Interviewer: The target is a FeoA family protein from Desulfocurvibacter africanus: MTQAQPLTSFAAGSRVKVVNFDSCNHARCRLCALGLTPGVMLEIDSGGPGPLRIRVRGSSLVLGQGLASQVLASRVE

The starting binder is a nanobody: QVQLQESGGGLVQAGDSLRLSCAASGRDSDLFFLGWFRQAPGKEREFVAASVLENKYADSVKGRFTISRNNAKNTVYLQMNSLKPEDTAVYYCVALFLFLVNRPITEADIDYWGQGTQVTVSS

Predicted starting complex, target first:
Amino acid sequence: MTQAQPLTSFAAGSRVKVVNFDSCNHARCRLCALGLTPGVMLEIDSGGPGPLRIRVRGSSLVLGQGLASQVLASRVE
Amino acid sequence: QVQLQESGGGLVQAGDSLRLSCAASGRDSDLFFLGWFRQAPGKEREFVAASVLENKYADSVKGRFTISRNNAKNTVYLQMNSLKPEDTAVYYCVALFLFLVNRPITEADIDYWGQGTQVTVSS
């Protein structure tokens, strides 16, 4: 079983599957409404520190670093 | 909770410049995107600018307003040049967790609102 890690820990180009969330708040509802739910596949587009750009279900979105760190995912290989 | 404190509003003449500041504080405030909305008398709130991956501006202010951010102070600035009477509004600092790359930023995207600062531009 692959260990779930914060979304911010993956390199650009990584394909990952959402596992869970590290917190429950306002932002979680917005993530769910945008389709970022457990089991969903996404690709990490940006590297480096700061905001995280991802691609999910054909759409590109940008998460603040704090929110991105609350999304737990595992690498798909 | 995130708290947003605006400052720098006031009364100016058409053609003048003004700089608004917004300091963000609270849990995880340094990790949000920051921006500005405004509400002119009798109108809906409208997007002005946001400091995101690429700074975004409403068409009505492009070339005249510049948004910038000081991450060390967790503060966003709105430099407003060549002000017009139609820029008269209450300017709100706003914070958001995320945005969709190919869509305009709307009120629905905003997670926290400041109390607003009045900018009045006389002719």

What is the site like?

Designer: It includes target strand residues Ser60 to Leu63, loop residues Pro51 and Gly64, and helical residues Arg30, Leu34 and Gln65 to Leu67. Numbering is sequential along each chain, not by antibody convention. All structures and binding effects here are computed estimates, untested by experiment. The starting nanobody has no reliable modeled pose.

Interviewer: Would Phe97→Gln in the binder's CDR3 help or hurt?

Designer: Help, by prediction, and it becomes the incumbent. A pose emerges, with Gln97 against target Leu67 and a backbone-to-backbone hydrogen bond to target Gly64. Any residue there could supply that backbone, so perhaps the polar side chain lets the loop settle.

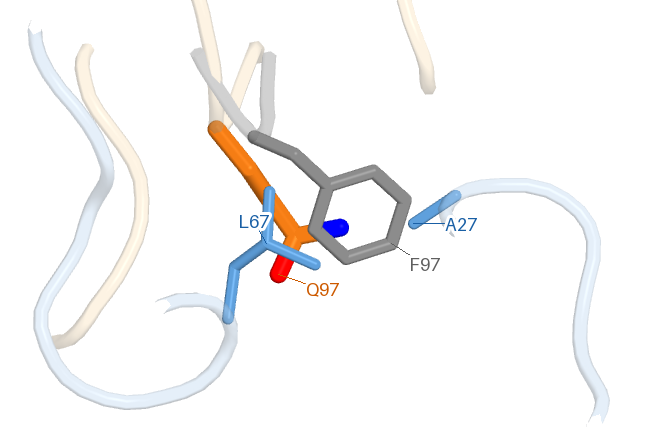
Phe97→Gln near target Ala27 and Leu67, with the old side chain gray, the new one orange and target residues blue. In every panel, a dashed line is a polar contact in that particular model; the description keeps to bonds found in a majority of the models.

Interviewer: Would you keep or drop Gln97→Leu?

Designer: Drop it; predicted binding suffers badly. The pose becomes uncertain, taking the contacts with target Gly64 and Leu67 with it. Leucine and phenylalanine both fare poorly, suggesting this position prefers polarity.

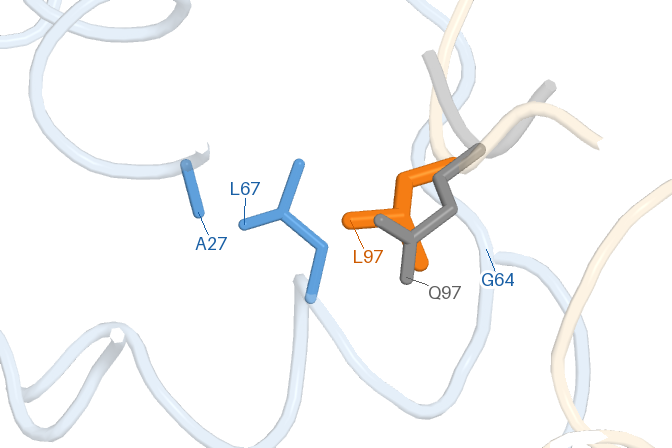
Gln97→Leu near target Ala27, Gly64 and Leu67.

Interviewer: Does Gln97→Leu/Leu98→Phe/Phe99→Gly make the binder stickier?

Designer: No, less sticky in the model. The incumbent's Leu98 nestles among target Leu31, Leu34, Leu61, Leu63 and Leu67, while its Phe99 pairs backbones with target Val62. The mutant has no dependable pose, which Leu97 alone could explain.

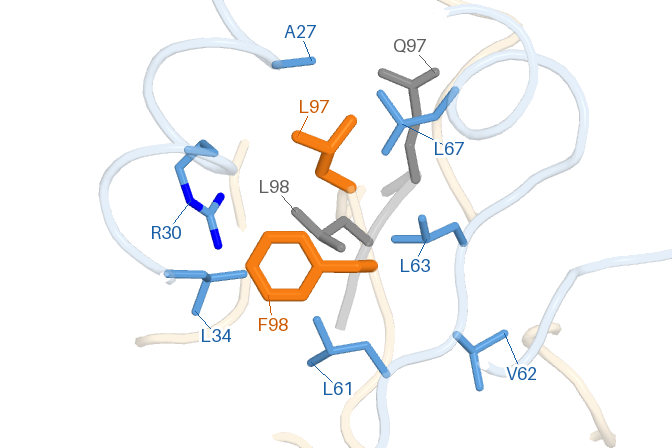
Gln97→Leu and Leu98→Phe near target Arg30, Leu34, Leu63 and Leu67.

Interviewer: If the incumbent acquires Leu98→Phe/Phe99→Val/Leu100→Gly, which way does binding move?

Designer: Sharply downward, most likely. No clear pose survives, even with Gln97 retained. Binder Leu100 lies against target Leu34 and Leu61, and glycine would remove that packing and loosen the loop, though any of these changes may contribute.

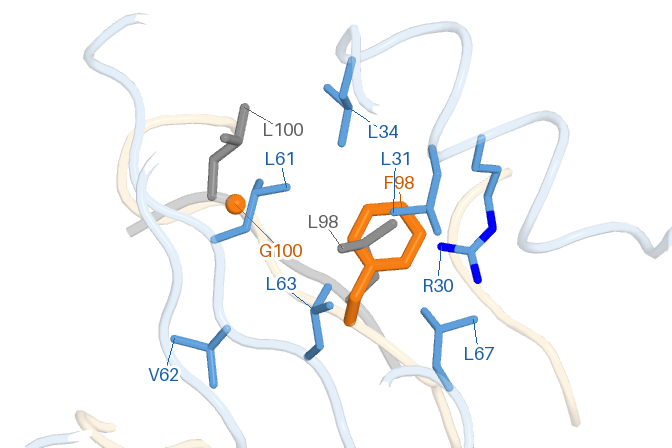
Leu98→Phe and Leu100→Gly near target Leu34, Leu61 and Leu63.

Interviewer: Would Leu53→Ile/Gln97→Leu help or hurt?

Designer: Hurt, severely, the model says. The incumbent's Leu53, in CDR2, touches target Pro51 and Val62, but the mutant cannot be placed reliably. With Leu97 present, we learn little about isoleucine.

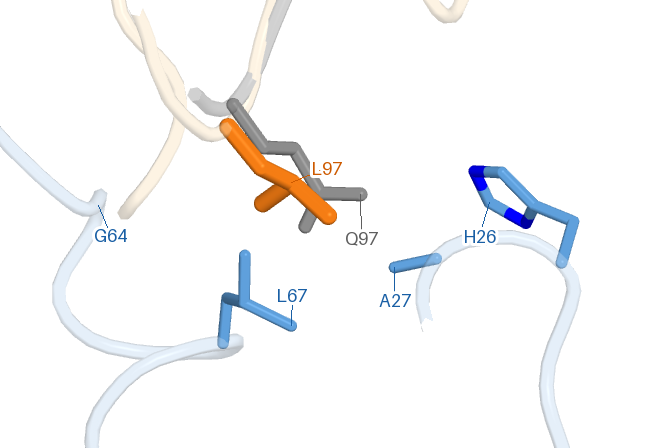
Gln97→Leu near target His26, Ala27, Gly64 and Leu67.

Interviewer: Keep or drop Leu98→Pro/Phe99→Ile/Arg103→Lys?

Designer: Drop it; expected binding falls steeply and the pose dissolves. Binder Arg103 has no lasting target contact to lose. Proline restricts the backbone where binder Leu98 hydrogen-bonds to target Arg30, a plausible cause, though not isolated.

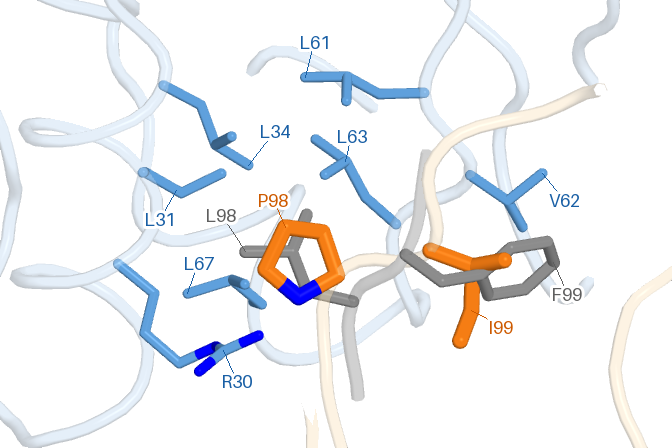
Leu98→Pro and Phe99→Ile near target Arg30, Leu61, Val62 and Leu63.

Interviewer: Does Ala108→Trp make it stickier?

Designer: No, less sticky, as modeled. The binder's Ala108 backbone hydrogen-bonds to target Arg30, whereas tryptophan only grazes that residue. Its bulk probably shifts this part of CDR3.

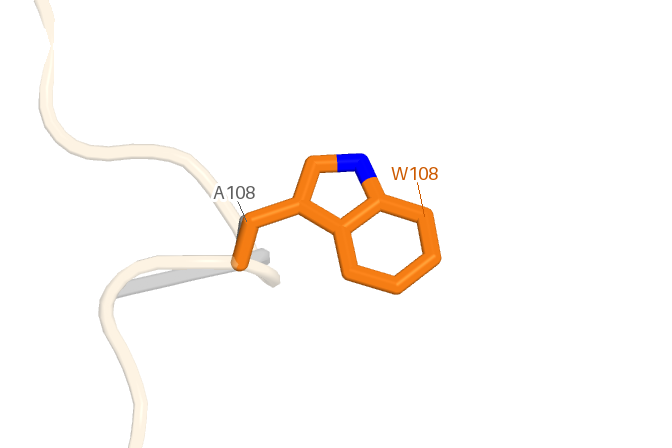
Ala108→Trp, with no target residue close enough to be drawn.

Interviewer: Suppose the incumbent acquires Phe99→Tyr/Leu100→Val. Where does binding go?

Designer: Strongly upward, most likely, so this is the new incumbent. Binder Tyr99 keeps the packing and backbone bond with target Val62, and Val100 still touches target Leu34 and Leu61. Unchanged contacts don't explain the gain. Valine's liking for extended strands or tyrosine's added polarity might, but neither can be credited alone.

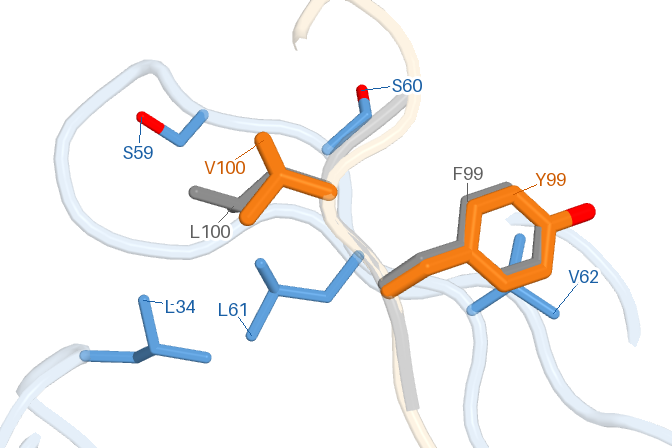
Phe99→Tyr and Leu100→Val near target Leu34, Ser60, Leu61 and Val62.

Interviewer: Would Phe33→Leu/Leu98→Arg/Tyr99→Phe help or hurt?

Designer: Hurt greatly, by prediction, leaving no trustworthy pose. The incumbent's Phe33, in CDR1, covers target Pro51, Val62 and Gly64. Arginine at 98 would put a positive charge among the target's leucines, beside its Arg30. That looks costly, though the other changes may matter too.

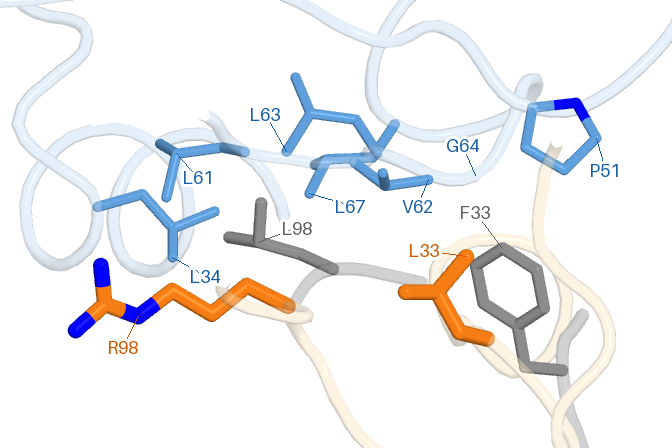
Phe33→Leu and Leu98→Arg near target Pro51, Leu34, Val62 and Leu63.

Interviewer: Keep or drop Leu31→Asp/Val52→Leu/Leu98→Val?

Designer: Keep it; predicted binding improves, and it takes over as incumbent. Binder Leu31 simply rests on target Gly66, whereas Asp31 hydrogen-bonds to the backbone of target Gln65, Gly66 and Leu67. A carboxylate suits the exposed amide groups at the start of a helix.

Binder Val98 touches fewer residues than leucine but holds target Leu34, Leu63 and Leu67 and regains the backbone bond to Arg30. Position 52 has no steady contact either way. Elsewhere, binder Asp109 gains a backbone bond and Asp111 a salt bridge to target Arg30, while binder Phe33 loses target Gly64 and Val100 loses target Leu34. The credit belongs to the combination.

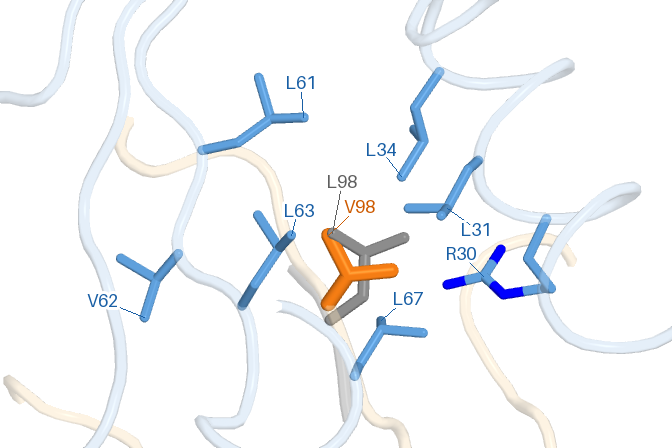
Leu98→Val near target Arg30, Leu34, Leu63 and Leu67.

Interviewer: Does Phe33→Leu alone make it stickier?

Designer: No, far less sticky in the model. Leucine still touches target Pro51 and Val62 and adds Gly64, and binder Val101 reaches target Leu61. But binder Asp31 loses its packing on target Gly64 and its bonds to Gln65 and Gly66. The aromatic ring may help position CDR1, which extra touches don't make up for.

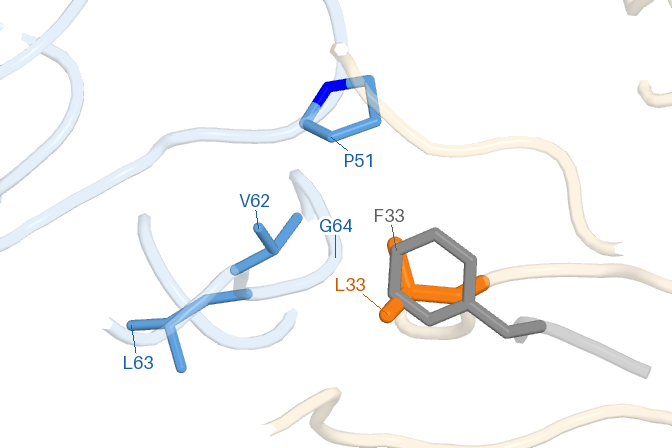
Phe33→Leu near target Pro51, Val62, Leu63 and Gly64.

Interviewer: If the incumbent acquires Val98→Phe/Ala108→Asp, which way does binding move?

Designer: Probably nowhere; the prediction stays flat and the incumbent stays. Binder Phe98 spreads across more target leucines but gives up the backbone bond to Arg30. Binder Asp108 keeps its own bond to target Arg30 and adds His26. Binder Phe33 and Gln97 gain packing, while Asp31 loses its bonds to target Gln65 and Leu67. Gains and losses seem to cancel.

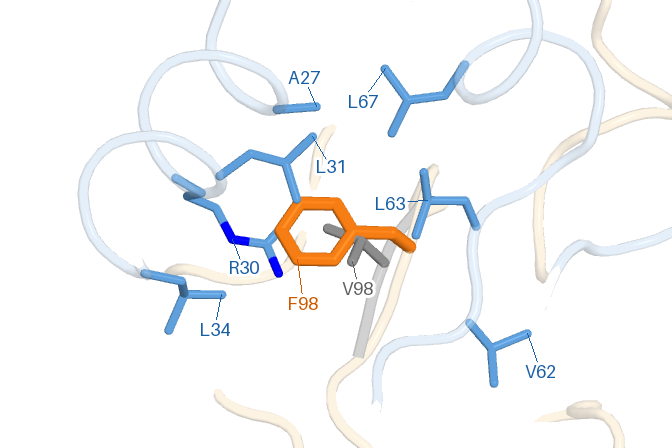
Val98→Phe near target Ala27, Arg30, Leu31, Leu34 and Leu63.

Interviewer: Would Asp31→Asn/Tyr99→Phe/Asp109→Trp help or hurt?

Designer: Hurt a great deal, by prediction. Binder Asn31 only brushes target Gly64, without aspartate's hydrogen bonds. Binder Trp109 trades its bond to target Arg30 for packing on Leu34, and Val98 loses its Arg30 bond too. Binder Phe99 keeps tyrosine's contacts, so I suspect the lost polar anchors.

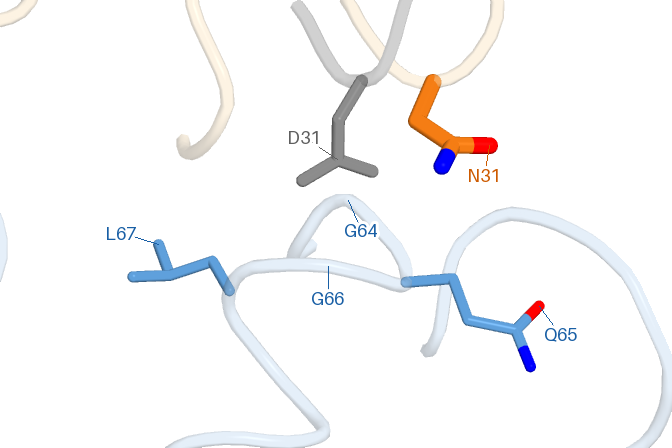
Asp31→Asn near target Gly64, Gln65, Gly66 and Leu67.

Interviewer: Keep or drop Leu53→Tyr/Val98→Thr/Ala108→Met?

Designer: Drop it; modeled binding suffers. Binder Tyr53 leaves target Val62 and only skims Ser46 and Pro51. Binder Thr98 gains a hydrogen bond to the target's Val62 backbone but loses Leu34. Binder Met108, like tryptophan earlier, loses the bond to target Arg30. One new bond apparently cannot offset these losses.

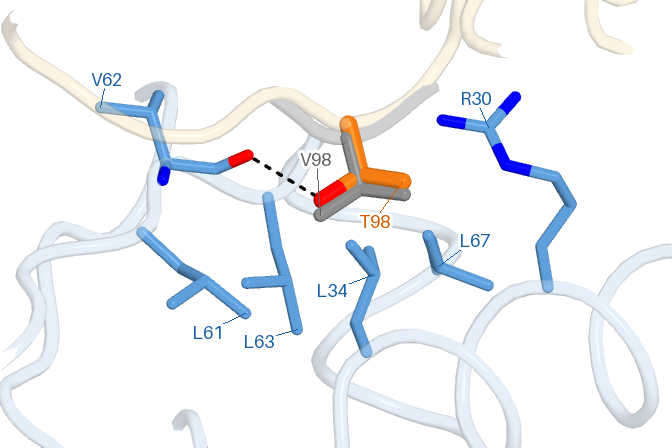
Val98→Thr near target Arg30, Leu34, Val62 and Leu63.

Interviewer: Does Asp31→Phe/Tyr99→Phe/Val100→Leu make it stickier?

Designer: No, much less sticky, as computed. Binder Phe31 lies against target Gln65 and Gly66, but its ring cannot replace the hydrogen bonds. Binder Leu100 regains target Leu34, Phe99 holds Val62, and Val98 loses its bond to Arg30. This mutant also undoes the favorable Tyr99 and Val100 pair, so position 31 may be only part of the cause.

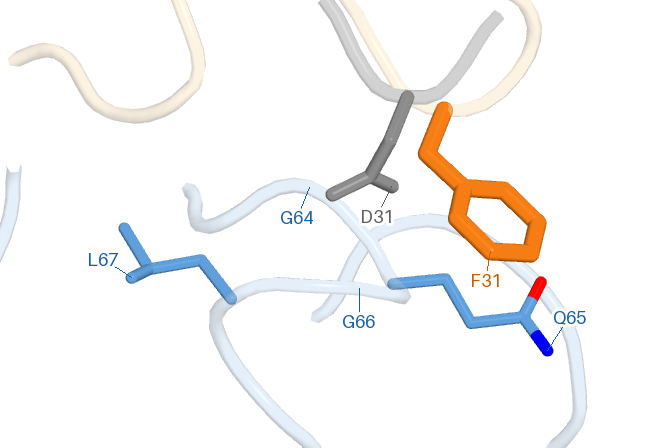
Asp31→Phe near target Gly64, Gln65, Gly66 and Leu67.

Interviewer: And if the incumbent acquires Tyr99→Lys/Asp109→Glu/Asp111→Tyr?

Designer: Far downward, most likely, with no settled pose. Binder position 99 loses the ring resting on target Val62, and tyrosine at 111 cannot form the salt bridge to target Arg30. Glutamate at 109 keeps the charge, but its own effect is unknown.

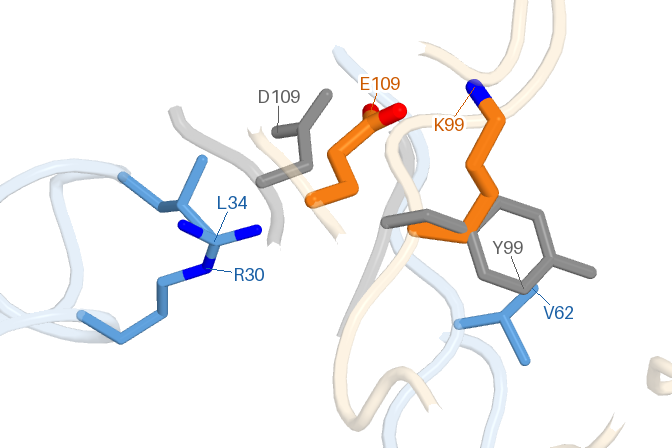
Tyr99→Lys and Asp109→Glu near target Arg30, Leu34 and Val62.

Interviewer: Which design comes out best overall?

Designer: The one carrying Leu31→Asp/Val52→Leu/Phe97→Gln/Leu98→Val/Phe99→Tyr/Leu100→Val. It has a confidently modeled interface and is predicted to bind far better than the start.

Its sequence is: QVQLQESGGGLVQAGDSLRLSCAASGRDSDDFFLGWFRQAPGKEREFVAASLLENKYADSVKGRFTISRNNAKNTVYLQMNSLKPEDTAVYYCVALQVYVVNRPITEADIDYWGQGTQVTVSS

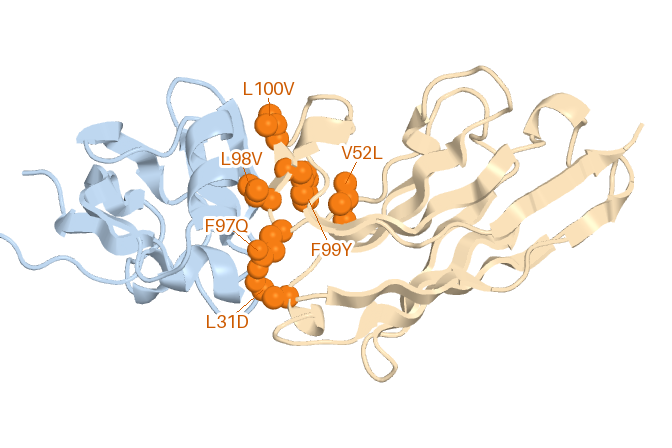
The whole final complex, with the target pale blue, the binder pale orange and side chains that differ from the start as orange spheres.

Interviewer: What does this target want from a binder?

Designer: The predictions favor a CDR3 that runs alongside the target's strand, with binder Gln97, Tyr99 and Val101 pairing backbones with target Gly64, Val62 and Ser60. They favor polar glutamine at 97, a hydrophobic residue at 98 facing the target's leucines, and tyrosine at 99 together with valine at 100.

Around that core, they favor binder Asp31 at the target's Gln65 to Leu67 backbone, and aromatic Phe33 with Leu53 over target Pro51 and Val62. Target Arg30 is held by the backbones of binder 98, 108 and 109 and by acidic Asp111.

The clearest things to avoid are leucine or phenylalanine at 97, leucine at 33 and tryptophan at 108. Proline or arginine at 98 and replacements for Asp31 or Asp111 also look unfavorable, though they appear only alongside other changes. Extra packing that costs hydrogen bonds brings no predicted gain here.